# Antibody replacements at the carrier domain of novobiocin biosynthesis protein H

The target is the carrier domain of novobiocin biosynthesis protein H from Streptomyces niveus.

Target sequence: GPRTPAEKVLCDIFRDLFDLVEIDVRSNFFEMGGNSILAVDLIQRAQEAGLTLMPRTVIDHPTIEQLAAIATLEE

Starting antibody Fv, numbered sequentially along each chain: VH: QVQLVQSGAEVKKPGASVKVSCKAFGYTFLISQMHWVRQAPGQGLEWVGWINPEFGITRYAQKFQGRVTMTRDTSISTAYMELSRLRSDDTAVYYCARQNPYNPRVLDSWGQGTMVTVSS VL: DIQMTQSPSSVSASVGDRVTIACQASQYIKSTLNWYQQRPGKAPQLLIYKASTLQSGVPSRFSGSGSGTDFTLTINSLQPEDFATYYCQQNNGYSSTFGGGTKLEIK

Computed backbone of the complex, before any changes:
Amino acid sequence: GPRTPAEKVLCDIFRDLFDLVEIDVRSNFFEMGGNSILAVDLIQRAQEAGLTLMPRTVIDHPTIEQLAAIATLEE
Amino acid sequence: QVQLVQSGAEVKKPGASVKVSCKAFGYTFLISQMHWVRQAPGQGLEWVGWINPEFGITRYAQKFQGRVTMTRDTSISTAYMELSRLRSDDTAVYYCARQNPYNPRVLDSWGQGTMVTVSS
Amino acid sequence: DIQMTQSPSSVSASVGDRVTIACQASQYIKSTLNWYQQRPGKAPQLLIYKASTLQSGVPSRFSGSGSGTDFTLTINSLQPEDFATYYCQQNNGYSSTFGGGTKLEIK
């Protein structure tokens, strides 16, 4: 399960984007059916929740665990 | 409009391989996963797998693991499904279907189907 | 794996009738259920997604309902073009499963 506030926020976004009941923080965005359009949606929702993500970051670090670590560093 | 055009019918012997193509028109090929679904004569729909054309990431139904390979050529907006070690029960119409890029749960456009017949 | 069970496997009805088709998932899937229509000799076409949302261009005589594990497709006032096979589908992003289909035949 999510261990940080950033991981919790991203888990909520992933569950909503993919209409899932459960999500693993190690799940890969693109292996779950994500694409470039959904990545833009992810970034927008994250920004609304106070997390700044760049499009390249989602491509290079596609798991919740990875994204949460990077978003925390940009504070 | 979105259109998926598949390669023509194939007749194969048991043990052979078949490679079916699906050329995409009317949308940006890279942004949508391409699914493959088959239908044996008189039977229902059976999901084979999908490919993410941007990154080449694939997922296959467990039944087909080790026998199916999905690839694509992004320069010609074409997806491929190759099924090896064919058996008579692989006789089916094989469809490609586009995953909607805004709703990843739905297959909103389908190819016309490719009949693959496997017979001795 | 999530299994999808459709019932009935076939139904005979007349133009103007109301038909209901059921689909049951082996596990909870929220509302991530789609319906497809397949006319004889044709590829399937998306009819309903997210259990109850009609795809653009689909007539209002079609409706879907349900959530969790039990879902229904209802066709009010059947038209000649509605005689086809209907499939439910769940798609969770990593795999997909279709129901066995329901063939709707003219009585």
């Amino acid at each position: 399960g999510p261990r940080t506030p950033a991981e919790k926020v991203l888990c909520d976004i992933f569950r909503d984007l993919f209409d899932l009941v459960e999500i693993d923080v190690r799940s890969n965005f693109f292996e779950m059916g994500g694409n470039s359009i959904l990545a833009v949606d992810l970034i927008q929702r994250a920004q609304e929740a106070g997390l700044t993500l760049m499009p390249r970051t989602v491509i290079d670090h596609p798991t919740i665990e990875q994204l949460a670590a990077i978003a925390t560093l940009e504070e | 409009q979105v259109q998926l055009v598949q390669s023509g019918a194939e007749v194969k012997k048991p043990g052979a391989s078949v490679k079916v193509s699906c050329k995409a028109f009317g949308y940006t090929f890279l942004i949508s996963q391409m699914h493959w679904v088959r239908q044996a004569p008189g039977q229902g729909l059976e999901w084979v797998g999908w490919i993410n054309p941007e990154f080449g990431i694939t997922r296959y139904a467990q039944k087909f693991q080790g026998r199916v390979t999905m690839t694509r050529d992004t320069s010609i907006s074409t997806a491929y499904m190759e099924l090896s070690r064919l058996r008579s029960d692989d006789t089916a119409v094989y469809y490609c279907a586009r995953q909607n890029p805004y709703n990843p749960r739905v297959l909103d456009s389908w190819g016309q189907g490719t009949m693959v017949t496997v017979s001795s | 794996d999530i299994q999808m069970t459709q019932s009935p496997s076939s139904v005979s009805a007349s133009v103007g009738d109301r038909v209901t088709i059921a689909c049951q998932a082996s596990q909870y899937i929220k509302s991530t259920l789609n319906w497809y229509q397949q006319r004889p000799g044709k590829a399937p076409q998306l009819l309903i997604y997210k259990a109850s949302t009609l795809q653009s261009g689909v007539p209002s005589r079609f409706s879907g309902s349900g959530s969790g594990t039990d879902f229904t497709l209802t066709i009010n006032s059947l038209q000649p073009e509605d005689f086809a096979t209907y499939y439910c589908q769940q798609n969770n992003g990593y795999s997909s499963t279709f129901g066995g289909g329901t063939k709707l035949e003219i009585k």

All structures and changes in binding here come from computation, not measurement.

## Around the target's glycine loop

Step 1 makes heavy-chain Q33Y, W50T and E54Y and light-chain K30Y. The old residues contact target G33, E31, S36 and L20/V21, respectively. Computed binding goes down sharply from the starting design, which remains the parent, the best design so far. No reliable pose emerges, so the cause is uncertain, though Y33 may crowd the target's backbone.

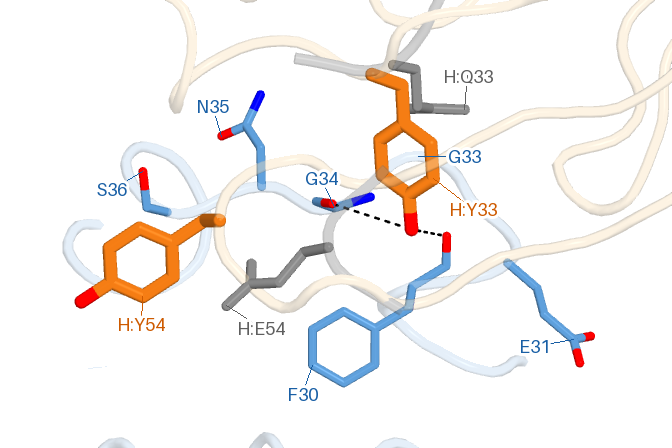
Heavy-chain Q33Y and E54Y near target G33 and S36, with old side chains gray, new ones orange and target residues blue. The close-ups each come from a single predicted structure, whose polar contacts are dashed; the text goes by what most predictions agree on, which may be fewer bonds.

Step 2 pairs heavy-chain Q33K and Y102T, replacing residues that rest against target G33 and I37. The modelled interaction gets much weaker, and the parent stays. The complex cannot be placed confidently; a buried charge or lost cover over I37 could be responsible.

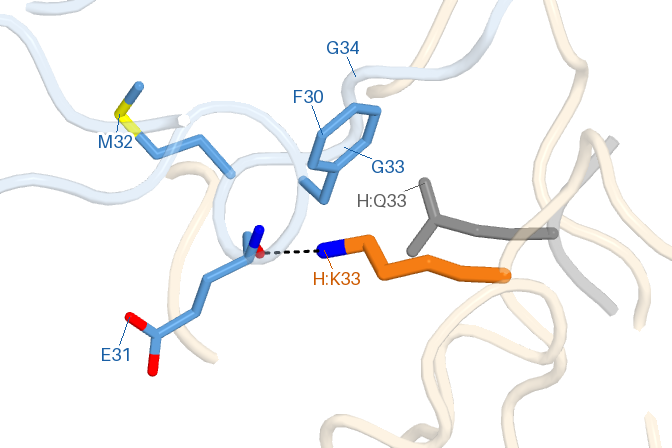
Heavy-chain Q33K beside target G33 and G34.

## Along target F18 to V21 and M32

Step 3 introduces heavy-chain N103Y and R105Q. N103 has no steady contact, while R105 lies against target F18 and hydrogen-bonds to its backbone. The pair is predicted to improve binding and is carried forward. Neither new residue holds a contact, but heavy-chain I57 gains target F30, heavy-chain R59 bonds to the target E31 backbone, and light-chain Y94 reaches target M32. The benefit may therefore be indirect.

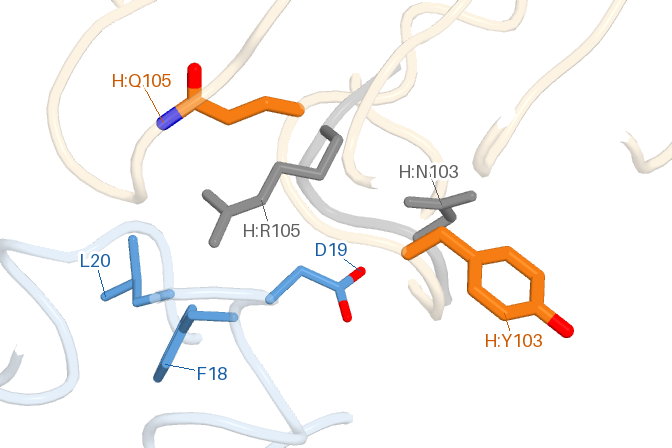
Heavy-chain N103Y and R105Q near target F18, D19 and L20.

Step 4 tries light-chain G93P and Y94D. G93 only grazes the target, while Y94 hydrogen-bonds to target S27 and touches M32. The change is predicted to be neutral and is not kept. P93 meets target M32 and D94 loses contact, so a gain may cancel a loss.

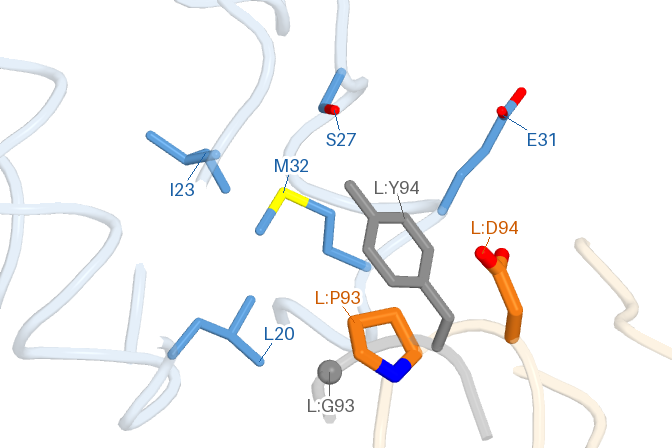
Light-chain G93P and Y94D near target S27 and M32.

Step 5 combines light-chain K30I and G93D. K30 lies along target D19, L20 and V21 and bonds to the L20 backbone; G93 makes only glancing contact. Computed binding holds about level, and the parent stays. I30 keeps L20 and V21, D93 holds nothing, and light-chain S31 bonds to target D19, perhaps offsetting the lost hydrogen bond.

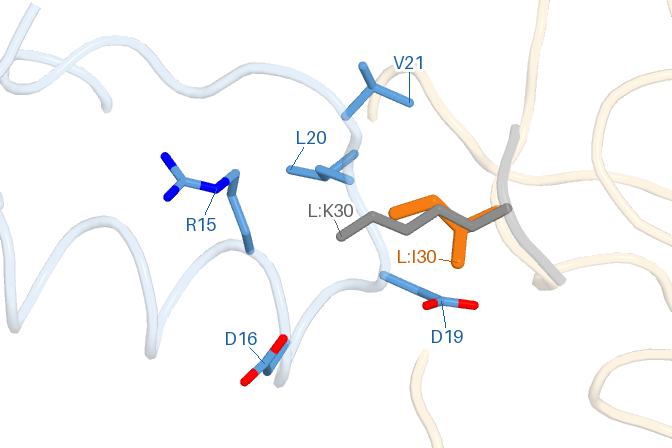
Light-chain K30I beside target D19, L20 and V21.

Step 6 makes heavy-chain F55Y, at a contact with target F30 and I59, and light-chain G93R, at the scarcely engaged glycine. The modelled interaction gets weaker, so both are dropped. Y55 retains its partners, and R93 reaches target L20, I23, M32 and the E22 backbone. However, heavy-chain R59 loses its backbone bond and light-chain Y94 loses M32, suggesting that the added contacts displace useful ones.

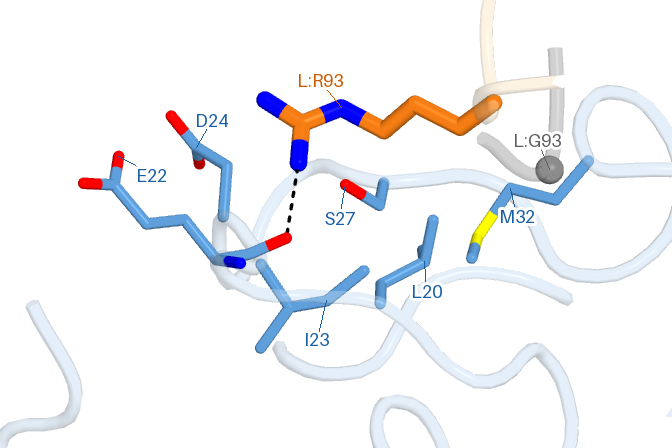
Light-chain G93R among target L20, E22, I23 and M32.

Step 7 tests heavy-chain Q33R and light-chain K30R. In the parent, Q33 bonds to the backbone of target G33 and G34, and K30 to that of target L20. Computed binding falls steeply, and the pair is discarded. No dependable pose results, but arginine may be too long and charged for the glycine loop.

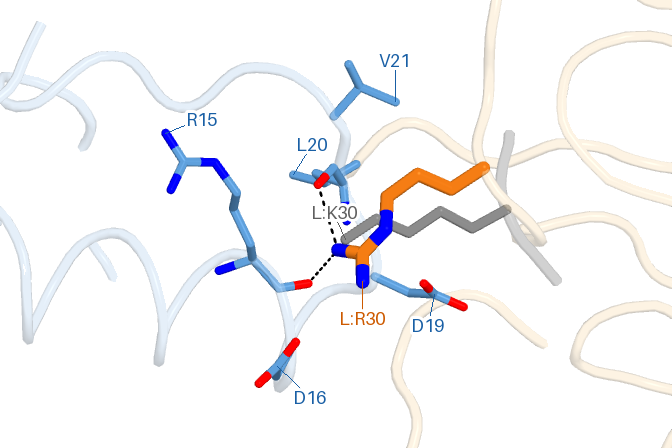
Light-chain K30R near target D19, L20 and V21.

## Across target F30 to G34

Step 8 brings heavy-chain Q33N and I57Y. Q33 bonds to the two target glycines, and I57 sits against target F30 and E31. Computed binding goes up, making this the parent. N33 only brushes the glycines, while Y57 keeps both partners. A broader ring or less crowding at the loop could help; the two effects are not separated.

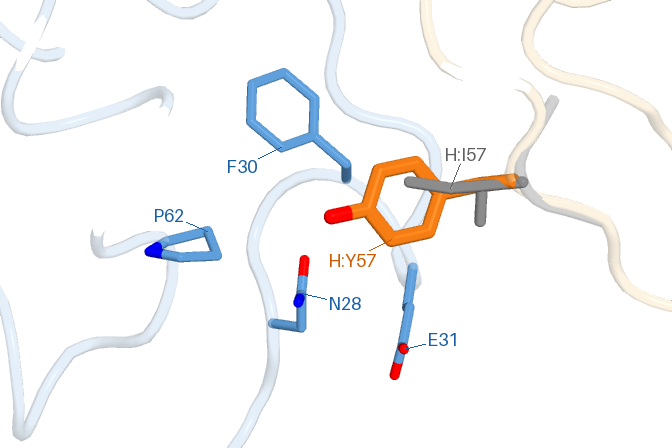
Heavy-chain I57Y beside target F30 and E31.

Step 9 makes heavy-chain L30T and Q99G with light-chain G93P and Y94I. L30 has no steady contact, Q99 bonds to the target G33 backbone, G93 skims target E31 to G33, and Y94 bonds to target S27. The set is predicted to be beneficial, and all four are kept. P93 now meets target L20 and M32, and I94 also covers M32. Heavy-chain N33 gains a bond to the G33 backbone, though heavy-chain contacts with target F18 disappear. Nonpolar packing around M32 plausibly contributes, but no single replacement can be credited.

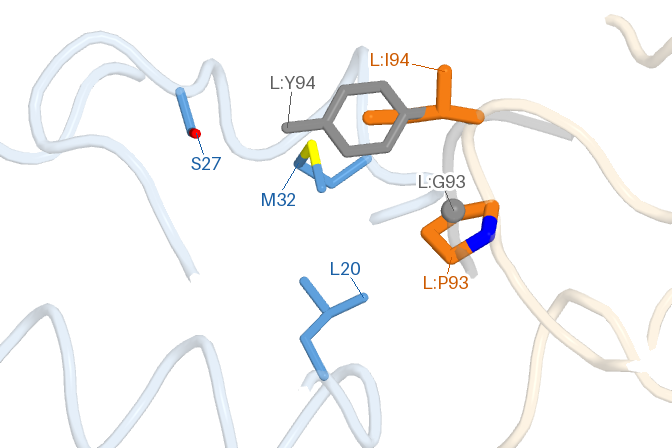
Light-chain G93P and Y94I near target L20, S27 and M32.

Step 10 introduces heavy-chain N33W, Y57E and Y102R and light-chain T32N. The old residues touch target G33, F30/E31, I37 and D19, respectively. These are predicted to impair binding severely, and the parent stands. Without a trustworthy pose, crowding by W33 and repulsion between E57 and target E31 remain guesses.

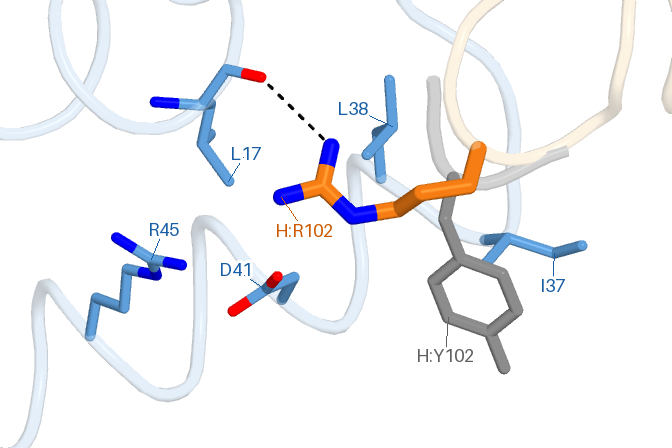
Heavy-chain Y102R near target I37, L38, D41 and R45.

Step 11 tries heavy-chain I31M, N33S and Y57N and light-chain P93V. The parent's residues contact target N35/I37, G33, F30/E31 and L20/M32, in that order. The modelled interaction becomes far weaker, and none is kept. M31 retains the N35 bond but trades I37 for S36, S33 loses G33, N57 keeps its partners, and V93 loses L20. Heavy-chain R59 also loses its backbone bond, so several small losses probably add up.

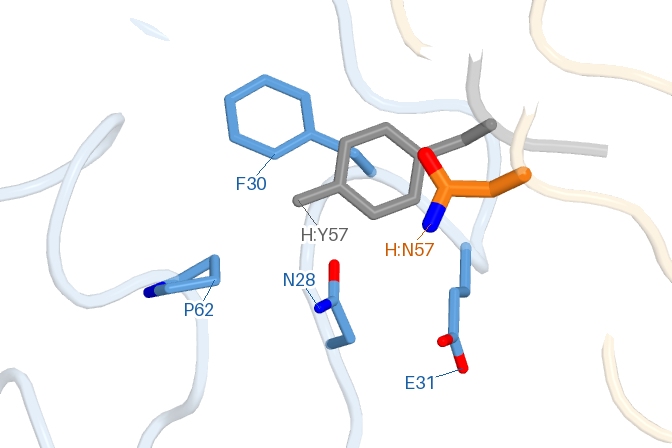
Heavy-chain Y57N beside target F30 and E31.

Step 12 combines heavy-chain N33D, Y57V and P101M with light-chain T32I, at contacts with target G33, F30/E31, N35/I37 and D19, respectively. Computed binding drops far below that of the parent, which stays. The pose is unresolved, though aspartate lacks the side-chain hydrogen-bond donor that N33 may offer the target's backbone.

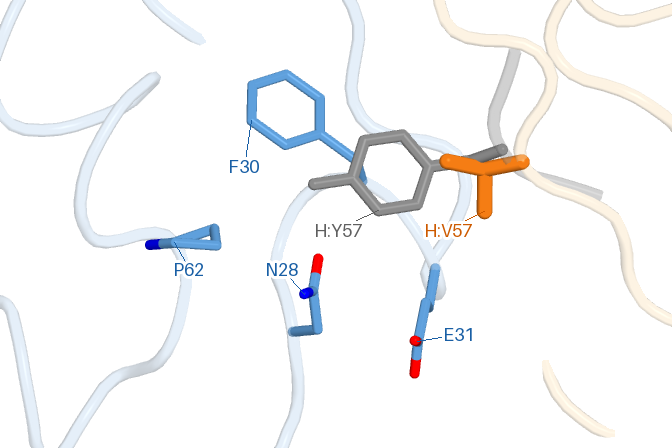
Heavy-chain Y57V near target F30 and E31.

Step 13 pairs heavy-chain N33S and R59H, where the old residues bond to the backbone of target G33 and E31. The pair is predicted to be deleterious and is set aside. Neither new residue keeps a steady contact, probably because both are too short. Gains elsewhere, including heavy-chain W50 against target M32, apparently fail to compensate.

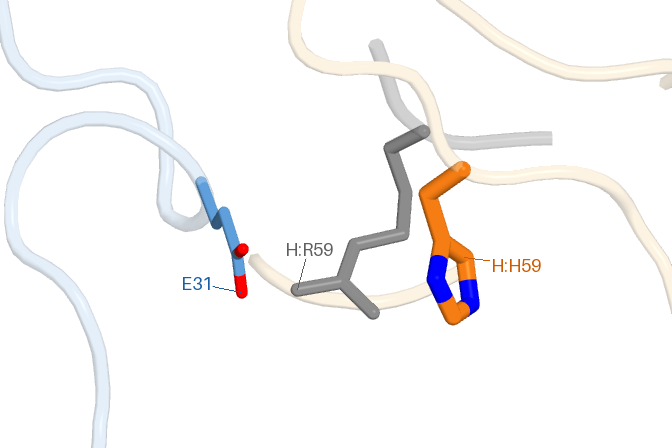
Heavy-chain R59H beside target E31.

## Around target I37, D19 and M32

Step 14 makes heavy-chain Y57L and Y102R and light-chain T32N and I94D. The old residues lie against target F30/E31, I37, D19 and M32, respectively. Computed binding goes down heavily, leaving the parent in place. R102 leaves I37 for target L38 and a salt bridge with D41, but approaches the target's positive R45. L57 and N32 keep their partners, D94 loses M32, and heavy-chain N33 loses its bond. Repulsion and lost packing may outweigh the salt bridge.

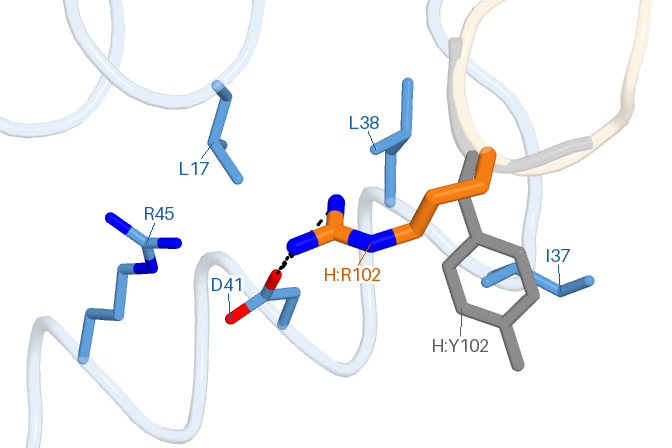
Heavy-chain Y102R among target I37, L38, D41 and R45.

Step 15 tests heavy-chain N33E with light-chain T32H, P93L and I94W, replacing contacts with target G33, D19, L20/M32 and M32. The set is predicted to be strongly deleterious and is dropped. No convincing pose is found; charge at the glycine loop or excess bulk near M32 might explain it.

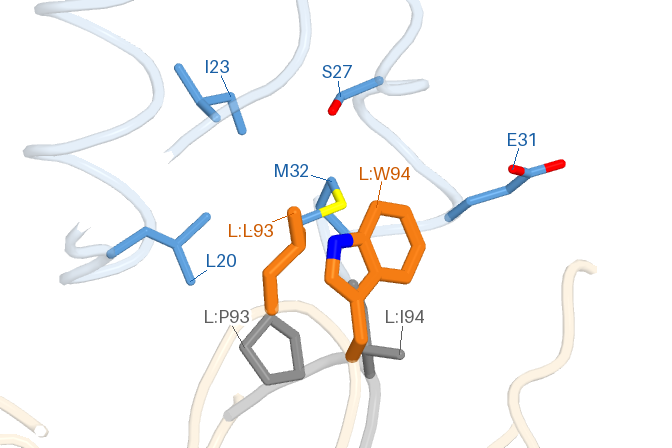
Light-chain P93L and I94W, laid onto the parent's pose, near target L20 and M32.

Step 16 introduces heavy-chain P101Y and Y103K. P101 touches target I37 and bonds through its own backbone to target N35, while Y103 hardly reaches target D19. The modelled interaction is essentially unchanged, and the parent stays. Y101 preserves both contacts and K103 forms a salt bridge with D19, but heavy-chain Y102 loses I37, possibly cancelling any gain.

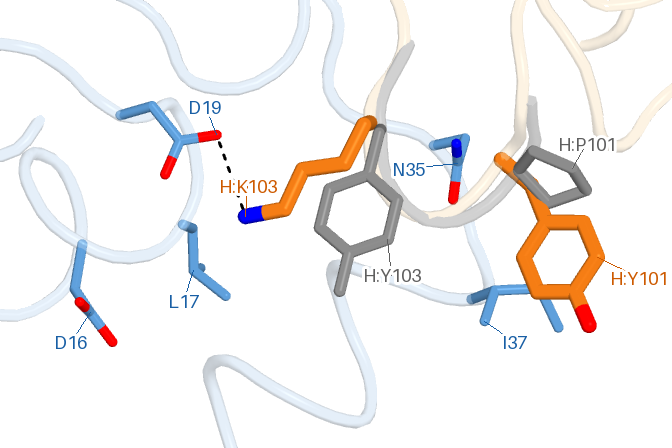
Heavy-chain P101Y and Y103K near target D19, N35 and I37.

Step 17 pairs heavy-chain I31N with light-chain I94L. I31 touches target I37 and bonds through its backbone to target N35; I94 rests on target M32. The replacements are predicted to be neutral and are not adopted. N31 keeps both contacts, while L94 merely grazes target E31, suggesting that this position's M32 contact is dispensable.

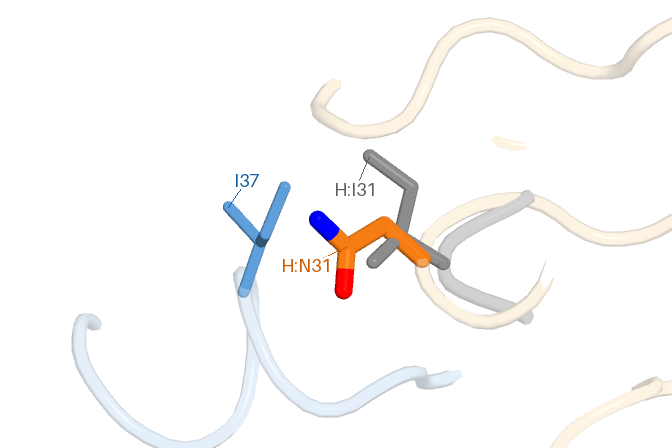
Heavy-chain I31N beside target I37.

## The whole interface

The best design comes from step 9, with computed binding far above the start and a confidently modelled interface. It carries heavy-chain L30T, Q33N, I57Y, Q99G, N103Y and R105Q and light-chain G93P and Y94I.

Final sequence: VH: QVQLVQSGAEVKKPGASVKVSCKAFGYTFTISNMHWVRQAPGQGLEWVGWINPEFGYTRYAQKFQGRVTMTRDTSISTAYMELSRLRSDDTAVYYCARGNPYYPQVLDSWGQGTMVTVSS VL: DIQMTQSPSSVSASVGDRVTIACQASQYIKSTLNWYQQRPGKAPQLLIYKASTLQSGVPSRFSGSGSGTDFTLTINSLQPEDFATYYCQQNNPISSTFGGGTKLEIK

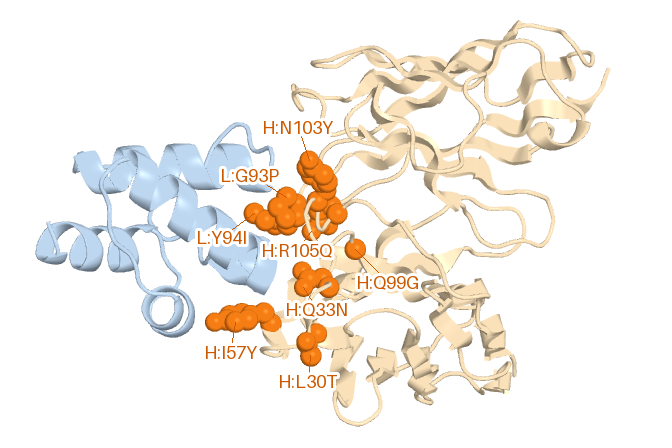
The final complex, with the target pale blue, the binder pale orange and side chains that differ from the start as orange spheres.

Because every step changes several residues, preferences at single positions are inferences. The predictions favor neutral amides against the target's G33/G34 backbone, supplied by heavy-chain N33 and N52. Every variant with an aromatic or charged residue at heavy-chain 33 has far weaker computed binding, and serine there loses the hydrogen bond.

Around that center, the predictions favor aromatic heavy-chain W50, F55 and Y57 over target F30 and E31, with the long heavy-chain R59 reaching the E31 backbone and heavy-chain E54 bonding to target S36. Heavy-chain Y102 covers target I37. Heavy-chain positions 31 and 101 hold target N35 through their backbones and appear to tolerate some side-chain variation. Compact, nonpolar light-chain P93 and I94 suit target L20 and M32, while light-chain Y28, K30 and T32 line target D19 to V21.

The predictions argue against bulk or charge at the glycine loop, shrinking heavy-chain Y57 or R59, and exchanging nonpolar cover on target I37 for a salt bridge beside a like charge.